The target was a bacterial toxin, and the binder was a nanobody (VHH). The site covered the toxin's N-terminal segment, several strands and the edges of nearby helices.

Toxin sequence: MKVKYFDWNREKSVLLKKKRGVSFEELVNVIIEGGLLDIIDHPNKEKFSNQQVFVIEFDDYIYLIPFVEDKEKYFLKTLYPSRKMTKIYLIERRKK

Starting nanobody sequence: QVKLEESGGGLVQAGGSLRLSCAASERLFILASIAWFRQAPGAEREFVAVIQWATGRTYYADSVKGRFTISRDNAKVTVYLQMNNLKREDTAVYFCAVTSSLTGYDRPEEYDYWGQGTQVTVSS

Here is the predicted structure of the unmutated complex.
Amino acid sequence: MKVKYFDWNREKSVLLKKKRGVSFEELVNVIIEGGLLDIIDHPNKEKFSNQQVFVIEFDDYIYLIPFVEDKEKYFLKTLYPSRKMTKIYLIERRKK
Amino acid sequence: QVKLEESGGGLVQAGGSLRLSCAASERLFILASIAWFRQAPGAEREFVAVIQWATGRTYYADSVKGRFTISRDNAKVTVYLQMNNLKREDTAVYFCAVTSSLTGYDRPEEYDYWGQGTQVTVSS
Repeated sequence: MKVKYFDWNREKSVLLKKKRGVSFEELVNVIIEGGLLDIIDHPNKEKFSNQQVFVIEFDDYIYLIPFVEDKEKYFLKTLYPSRKMTKIYLIERRKK
Repeated sequence: QVKLEESGGGLVQAGGSLRLSCAASERLFILASIAWFRQAPGAEREFVAVIQWATGRTYYADSVKGRFTISRDNAKVTVYLQMNNLKREDTAVYFCAVTSSLTGYDRPEEYDYWGQGTQVTVSS
């Protein structure tokens, strides 16, 4: 099967680890291990119409990774935790 | 190299139902999508339905929406197409295929591996 790889700016991954406590490397491992809950269009479609977003469960919280895709790879743009998506995916969808 | 094997095709009366299966020979890439396409004689391959392996998210062609359901069994590495309320225009060879493209899921050229196809014939 033709498989795409994950890629990102390495310096940004280091910065995100310092600023937000999580790196791209850590969240890619979470995706591979089954922590990917959804793939959605970027909520700011006017500014980022060509981006989709990975919705990832990590450490009881939702992280979002906007990305773009080409023939070879998924290129990760940034990552951030989301209180709103944590409520939607981990609380509201899991309640009876 | 992944191999795909379709089954479940056959002859059915209009208004009837069939369930197709597509078994993969090995585990799929986590971001793979598995789709059904169909091809009537003399026509191009037409997108039917797709499921994202990791998330279970699905998309359908308008012509089958509400009548067909795609689903998966992770343990068996198998995708199903439940086809209800079949019509004569659903007559075709049905193919399953796999891609790593997240945005090109409805384009046959994005798919690298295809099953051999299974015939579905809907009689009046």

Nanobody residues are numbered sequentially, not by an antibody scheme. Nothing here was measured; every structure and outcome was a computed prediction.

At the start, the nanobody's CDR1 lay against toxin Met1, Val3, Phe6, Phe54 and Tyr74. CDR2 met the toxin's Leu36–Asp38 stretch, while CDR3 reached from toxin Met1 and Lys2 to Phe67 and Glu69. Each variant was made from, and compared with, the best design so far, called the parent. All swaps were in the nanobody.

## Leu102→Phe and Tyr113→Trp

Leu102→Phe with Tyr113→Trp — predicted call: no difference. In CDR3, Phe102 kept leucine's contacts with toxin Ile39, Phe67 and Tyr74 but lost Phe54. Trp113 still rested on toxin Met1, without tyrosine's hydrogen bond to its backbone. The larger rings together brought no evident benefit, and the parent stayed.

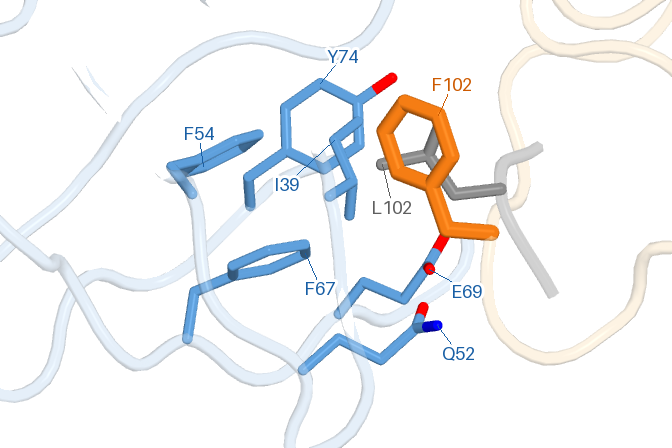
Leu102→Phe among toxin Ile39, Phe54, Phe67 and Tyr74, with the old side chain gray, the new one orange and toxin residues blue. In every panel, a dashed line is a polar contact in that particular model; the text follows the consensus of the predictions, so the two can differ.

## Thr55→Arg

For the Thr55→Arg variant, predicted binding to the toxin deteriorated. Threonine in CDR2 had sat against toxin Leu36, Leu37 and Asp38. Arginine gave up that packing and put its positive charge near toxin Arg93, both plausible costs. The swap was dropped.

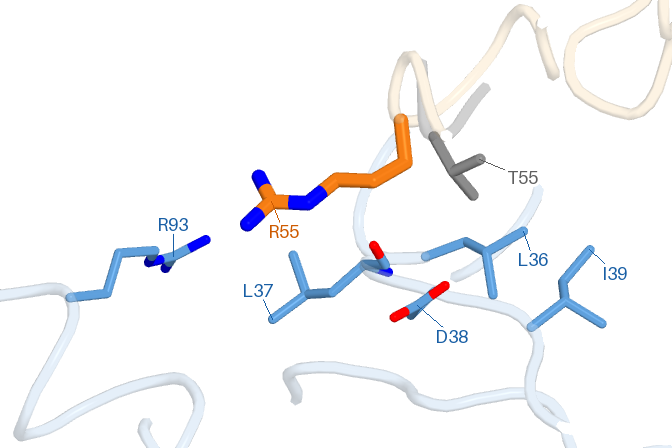
Thr55→Arg with toxin Leu36, Leu37, Asp38 and Arg93.

## Thr55→Val

Modelled binding under Thr55→Val was improved. Valine, shaped like threonine but with a methyl in place of the hydroxyl, kept the contacts with toxin Leu36, Leu37 and Asp38. A nonpolar group probably suited this leucine-lined spot better. Nanobody Ile30 also gained contact with toxin Ile32, and this variant became the parent.

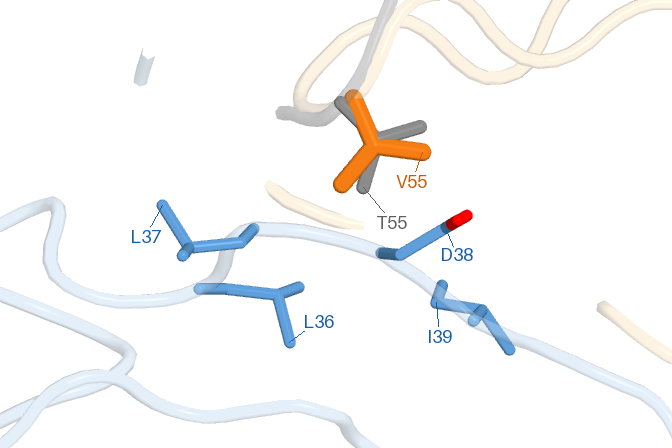
Thr55→Val beside toxin Leu36, Leu37, Asp38 and Ile39.

## Leu102→Thr and Tyr113→Val

Leu102→Thr with Tyr113→Val — predicted call: better. Thr102 traded leucine's packing against toxin Ile39, Phe54, Phe67 and Tyr74 for new hydrogen bonds, so that its side chain and backbone each engaged toxin Gln52 and Glu69. Val113 stayed on toxin Met1 without tyrosine's hydrogen bond. Nearby, nanobody Ser101 gained a hydrogen bond to toxin Glu69, and nanobody Asp112 one to the backbone of toxin Lys2. This polar network may have outweighed the lost packing, although neither swap was tested alone. Both were carried forward.

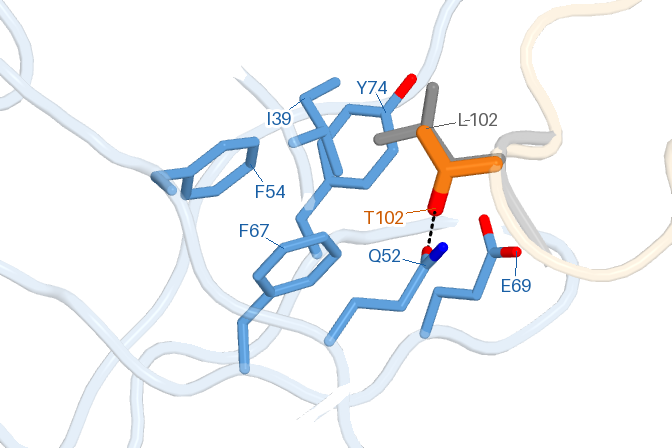
Leu102→Thr with toxin Ile39, Gln52, Phe54, Phe67, Glu69 and Tyr74.

## Phe29→Leu

For the Phe29→Leu variant, binding was predicted to weaken. The CDR1 phenylalanine had touched toxin Val3 and Tyr74, whereas leucine touched Met1 and Val3. Nanobody Val2 also lost contact with toxin Met1. The ring's reach to the tyrosine probably mattered, and Phe29 was retained.

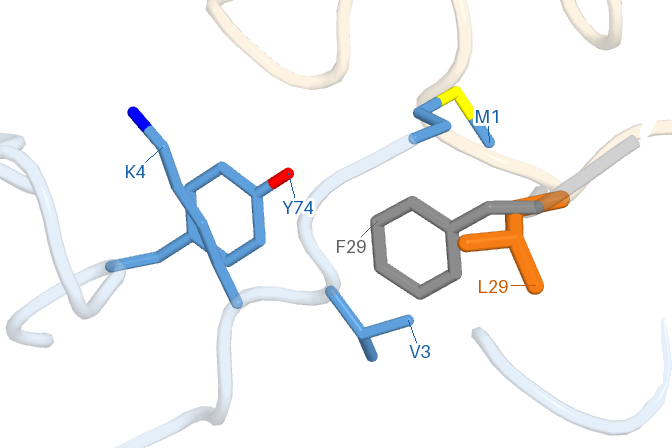
Phe29→Leu near toxin Met1, Val3, Lys4 and Tyr74.

## Ser101→Arg

Computed binding under Ser101→Arg was severely impaired. Arginine replaced serine's hydrogen bond to toxin Glu69 with a salt bridge, but also came close to the positive toxin Lys4. Repulsion and added bulk in CDR3 may have cost more than the salt bridge returned. The parent stood.

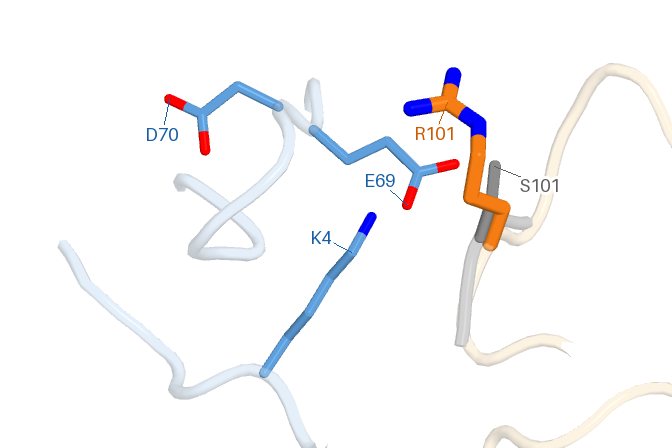
Ser101→Arg with toxin Lys4, Glu69 and Asp70.

## Ser100→Asp

Ser100→Asp — predicted call: worse. Serine in CDR3 had hydrogen-bonded to the backbone of toxin Lys2; aspartate bonded to that of Lys4 instead. It also pressed against toxin Met1, which lost its contacts with nanobody Gln1, Val2 and Ala32. The larger, charged group seemed to unsettle the toxin's N-terminus, and serine was kept.

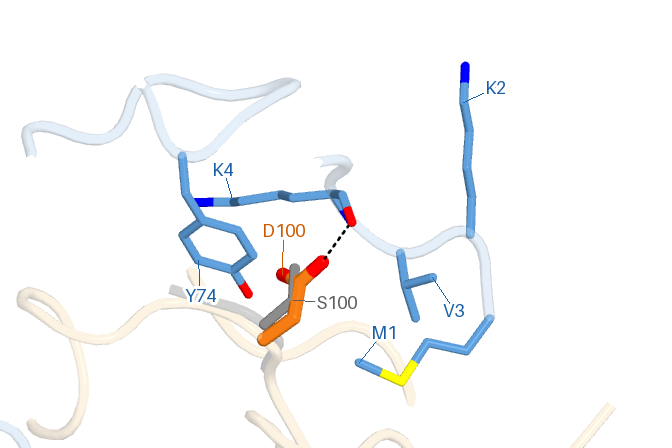
Ser100→Asp beside toxin Met1 through Lys4 and Tyr74.

## Ser101→Thr

For the Ser101→Thr variant, predicted binding persisted about unchanged. Threonine hydrogen-bonded to toxin Lys4 rather than Glu69, which it still touched, and nanobody Thr102 lost its backbone bond to toxin Gln52. A small hydroxyl side chain could apparently serve either charged neighbour. The swap was not adopted.

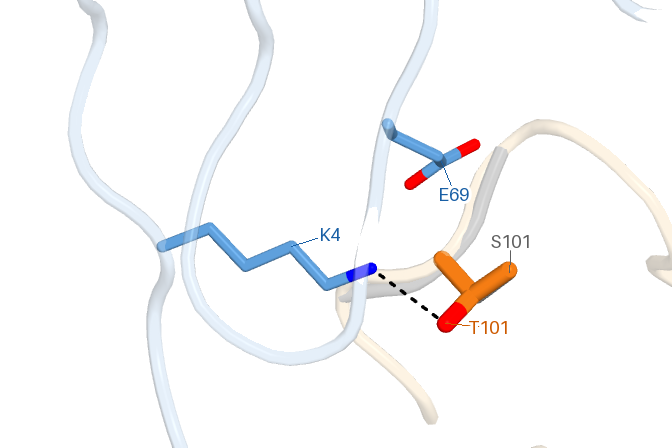
Ser101→Thr with toxin Lys4 and Glu69.

## Ile30→Val and Asp106→Gly

Under Ile30→Val with Asp106→Gly, modelled binding was improved. Ile30 in CDR1 had rested on toxin Ile32, while the shorter valine only grazed toxin Ile31 and Ile32. Position 106 in CDR3 had no lasting toxin contact before or after. Nanobody Ser101 switched its hydrogen bond from toxin Glu69 to Lys4, and nanobody Thr103 lost its backbone bond to that glutamate. The contacts did not explain the gain. Both swaps entered the parent.

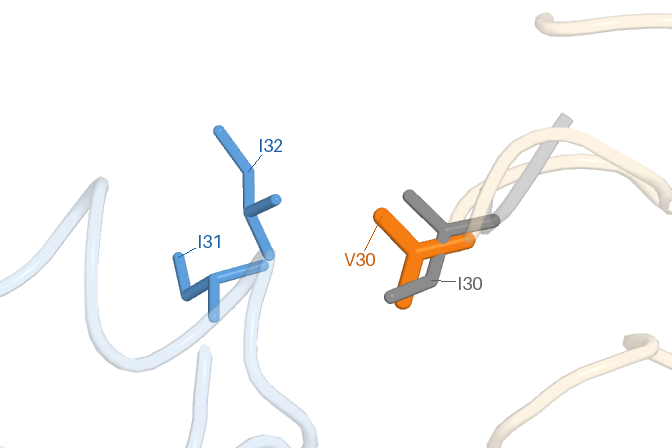
Ile30→Val near toxin Ile31 and Ile32.

## Ser100→Trp and Val113→Trp

Ser100→Trp with Val113→Trp — predicted call: far worse. Trp100 lay against toxin Val3 and Lys4 but lacked serine's bond to the Lys2 backbone. Trp113 no longer held toxin Met1, and neither did nanobody Val2 or Ala32. One or both rings were probably too bulky for the fit around the N-terminus, and the pair was discarded.

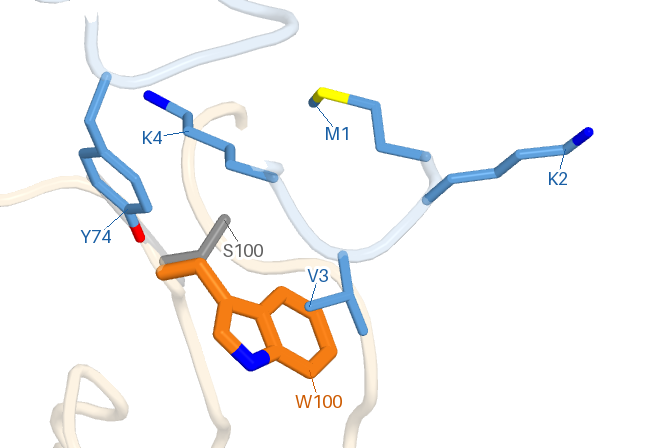
Ser100→Trp with toxin Met1 through Lys4 and Tyr74.

## Leu31→Ala and Ser100→His

For the variant with Leu31→Ala and Ser100→His, computed binding deteriorated sharply. Leucine in CDR1 had nestled among toxin Phe6, Phe54 and Tyr74, of which alanine reached only Tyr74. His100 touched toxin Met1, Val3 and Lys4 but lost the Lys2 backbone bond, and nanobody Thr102 let go of toxin Gln52. An underfilled aromatic patch, crowding at the N-terminus, or both could have been responsible. Neither swap was kept.

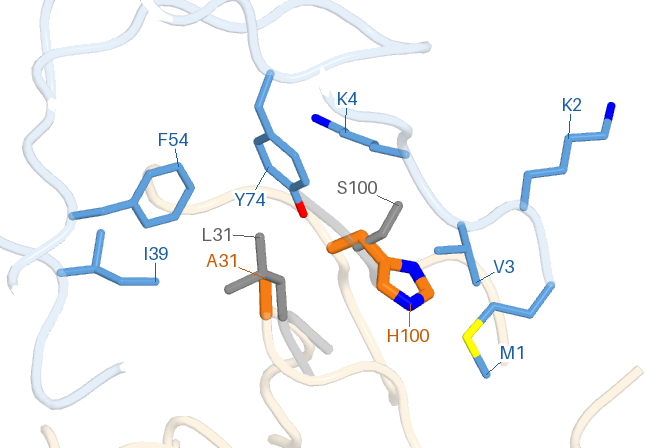
Ser100→His and Leu31→Ala with toxin Met1 through Lys4, Phe54 and Tyr74.

## Leu31→Thr and Val55→Asn

Predicted binding under Leu31→Thr with Val55→Asn was greatly impaired. Thr31 kept toxin Phe54 and Tyr74, adding a hydrogen bond to the latter, but lost Phe6. Asn55 exchanged valine's packing along toxin Leu36–Asp38 for a hydrogen bond to Asp38. The new polar bonds apparently did not repay the lost nonpolar contact, and the parent remained.

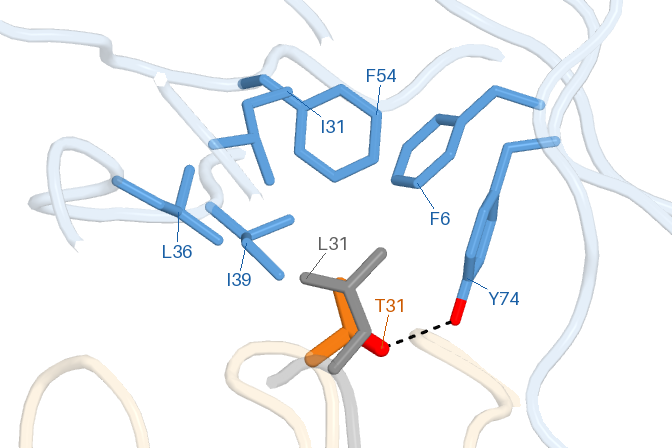
Leu31→Thr among toxin Phe6, Phe54 and Tyr74.

## Ser101→His

Ser101→His — predicted call: worse. Histidine kept serine's hydrogen bond to toxin Lys4 and added packing against it, while nanobody Thr103 regained its backbone bond to toxin Glu69. These contacts did not account for the decline, although a preference for small side chains would fit the arginine and threonine results too. Serine stayed.

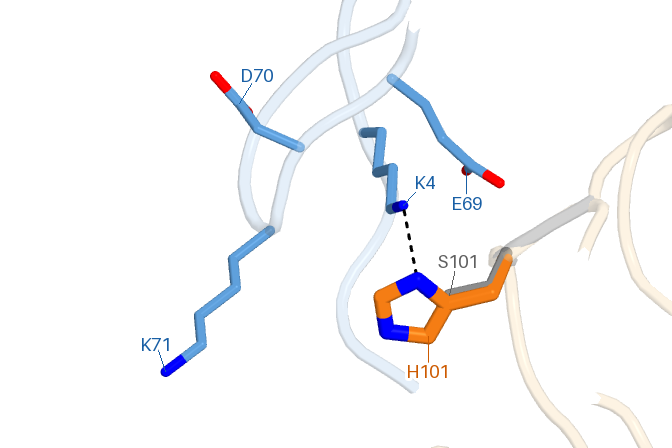
Ser101→His near toxin Lys4, Glu69, Asp70 and Lys71.

## Arg57→Ile

For the Arg57→Ile variant, binding was expected to weaken. Arginine in CDR2 had formed a salt bridge with toxin Asp38, despite lying near toxin Arg93. Isoleucine merely brushed toxin Asp38 and Ile39. The bridge was probably worth more than relief from the like charge, and arginine was retained.

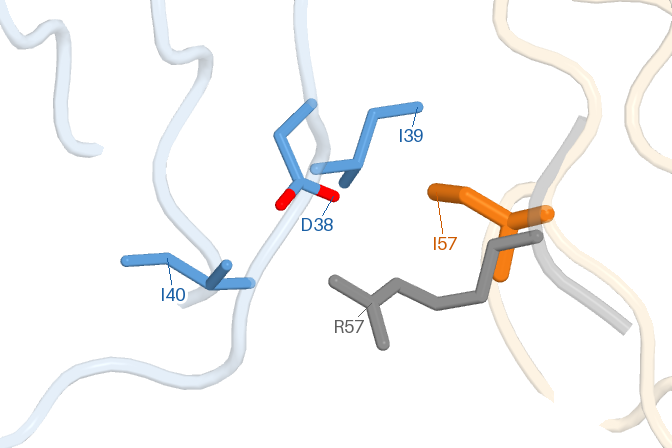
Arg57→Ile beside toxin Asp38, Ile39 and Ile40.

## Phe29→Asp and Val98→Asn

Modelled binding under Phe29→Asp with Val98→Asn was badly impaired. Asp29 still touched toxin Val3 and Tyr74, and added hydrogen bonds to Tyr74 and the Lys4 backbone. Asn98 in CDR3 hardly reached toxin Met1, where valine had packed. The nanobody shifted on the site, and its Leu31 lost toxin Phe6 and Phe54. Polar groups at these nonpolar contacts may have driven the move. The pair was dropped.

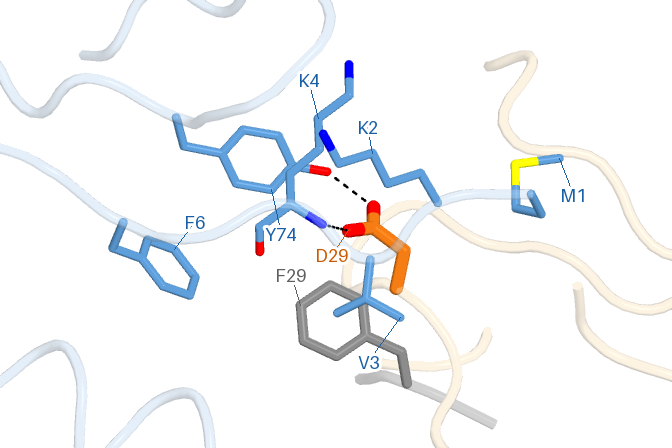
Phe29→Asp with toxin Val3, Lys4, Phe6 and Tyr74.

## Leu31→Thr and Ser100→Arg

Leu31→Thr with Ser100→Arg — predicted call: far worse. Thr31 again gained a hydrogen bond to toxin Tyr74 and lost Phe6. Arg100 preserved serine's hydrogen bonds while spreading over toxin Met1, Val3 and Lys4. Nanobody Phe29, Ala32 and Ser101 lost their respective contacts with toxin Tyr74, Met1 and Lys4. Thinner packing and crowding were both plausible causes, and neither swap went forward.

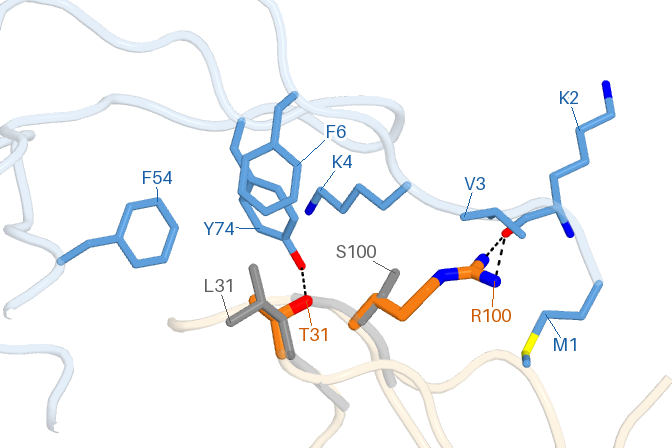
Ser100→Arg and Leu31→Thr with toxin Met1 through Lys4, Phe6, Phe54 and Tyr74.

## Ala32→Asp and Ser100→Asn

For the variant with Ala32→Asp and Ser100→Asn, predicted binding fell steeply. Ala32 in CDR1 had touched toxin Met1, and Ser100 had bonded to toxin Lys2 and Tyr74. The variant could not be placed reliably on the toxin, so its contacts were unknown. A charge beside the methionine may have contributed. The parent was unchanged.

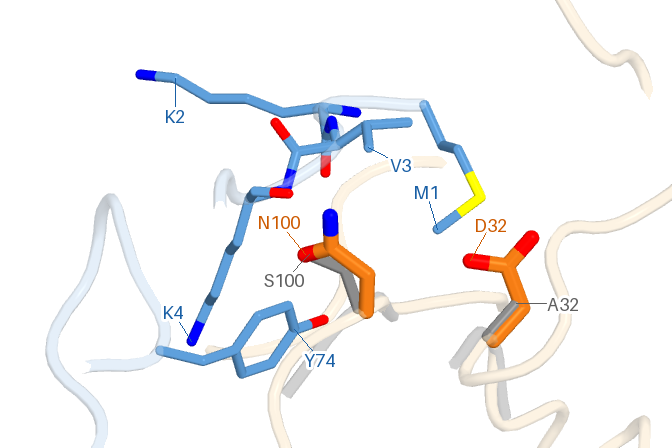
Ser100→Asn and Ala32→Asp, laid onto the parent's pose, with toxin Met1 through Lys4 and Tyr74.

## Phe29→Trp and Leu31→Arg

Computed binding under Phe29→Trp with Leu31→Arg was severely impaired. The original residues had together covered toxin Val3, Phe6, Phe54 and Tyr74. No trustworthy arrangement emerged for the variant, so a poor match of added bulk and charge to this hydrophobic surface remained only an inference. Both swaps were discarded.

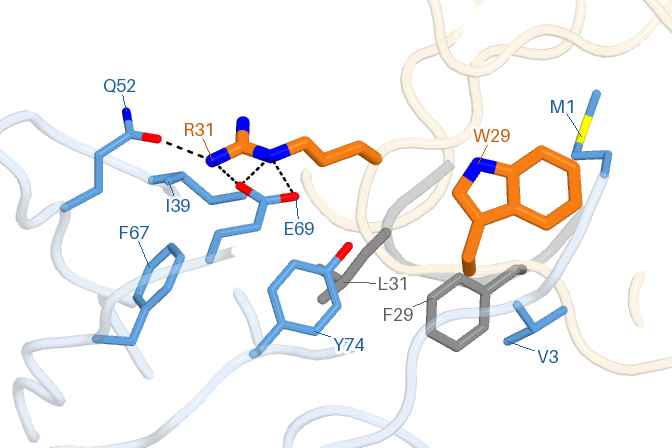
Leu31→Arg and Phe29→Trp with toxin Met1, Val3, Ile39, Phe67 and Tyr74.

## The final design and what the toxin favored

The best design carried Ile30→Val, Thr55→Val, Leu102→Thr, Asp106→Gly and Tyr113→Val. It was predicted to bind far better than the start, with a confidently modelled interface.

Final nanobody sequence: QVKLEESGGGLVQAGGSLRLSCAASERLFVLASIAWFRQAPGAEREFVAVIQWAVGRTYYADSVKGRFTISRDNAKVTVYLQMNNLKREDTAVYFCAVTSSTTGYGRPEEYDVWGQGTQVTVSS

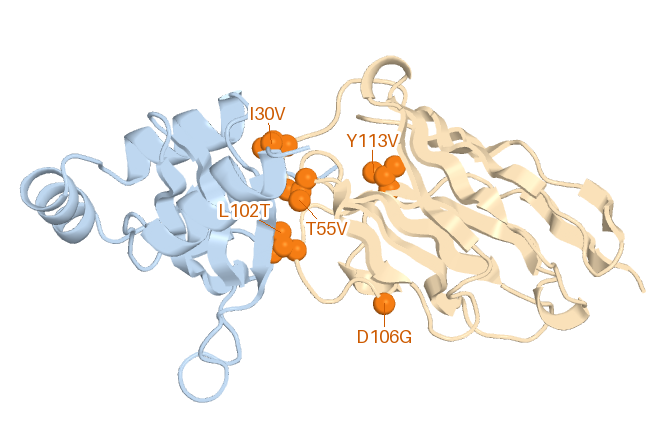
The final complex, with the toxin pale blue, the nanobody pale orange and side chains that differ from the start as orange spheres.

The predictions favored a hydrophobic CDR1, with Phe29 against toxin Val3 and Tyr74, and Leu31 among toxin Phe6, Phe54 and Tyr74, though Leu31 was only changed in paired swaps. In CDR2 they favored a compact nonpolar Val55 on toxin Leu36–Asp38, and a positive Arg57 paired with toxin Asp38.

In CDR3, small hydroxyl side chains fared best: Ser100 at the backbone of toxin Lys2, serine or threonine at 101 near toxin Lys4 and Glu69, and Thr102 bonded to toxin Gln52 and Glu69. Nanobody Val2, Ala32, Val98, Asp112 and Val113 surrounded toxin Met1. Thr102 and Val113 were supported only as a pair, as were Val30 and Gly106.

The predictions disfavored bulky or charged residues at nanobody positions 100 and 101, arginine at 55, and loss of the salt bridge at 57. They also went against variants that put polar groups at 29, 31, 32, 55 or 98, even when those groups formed new hydrogen bonds.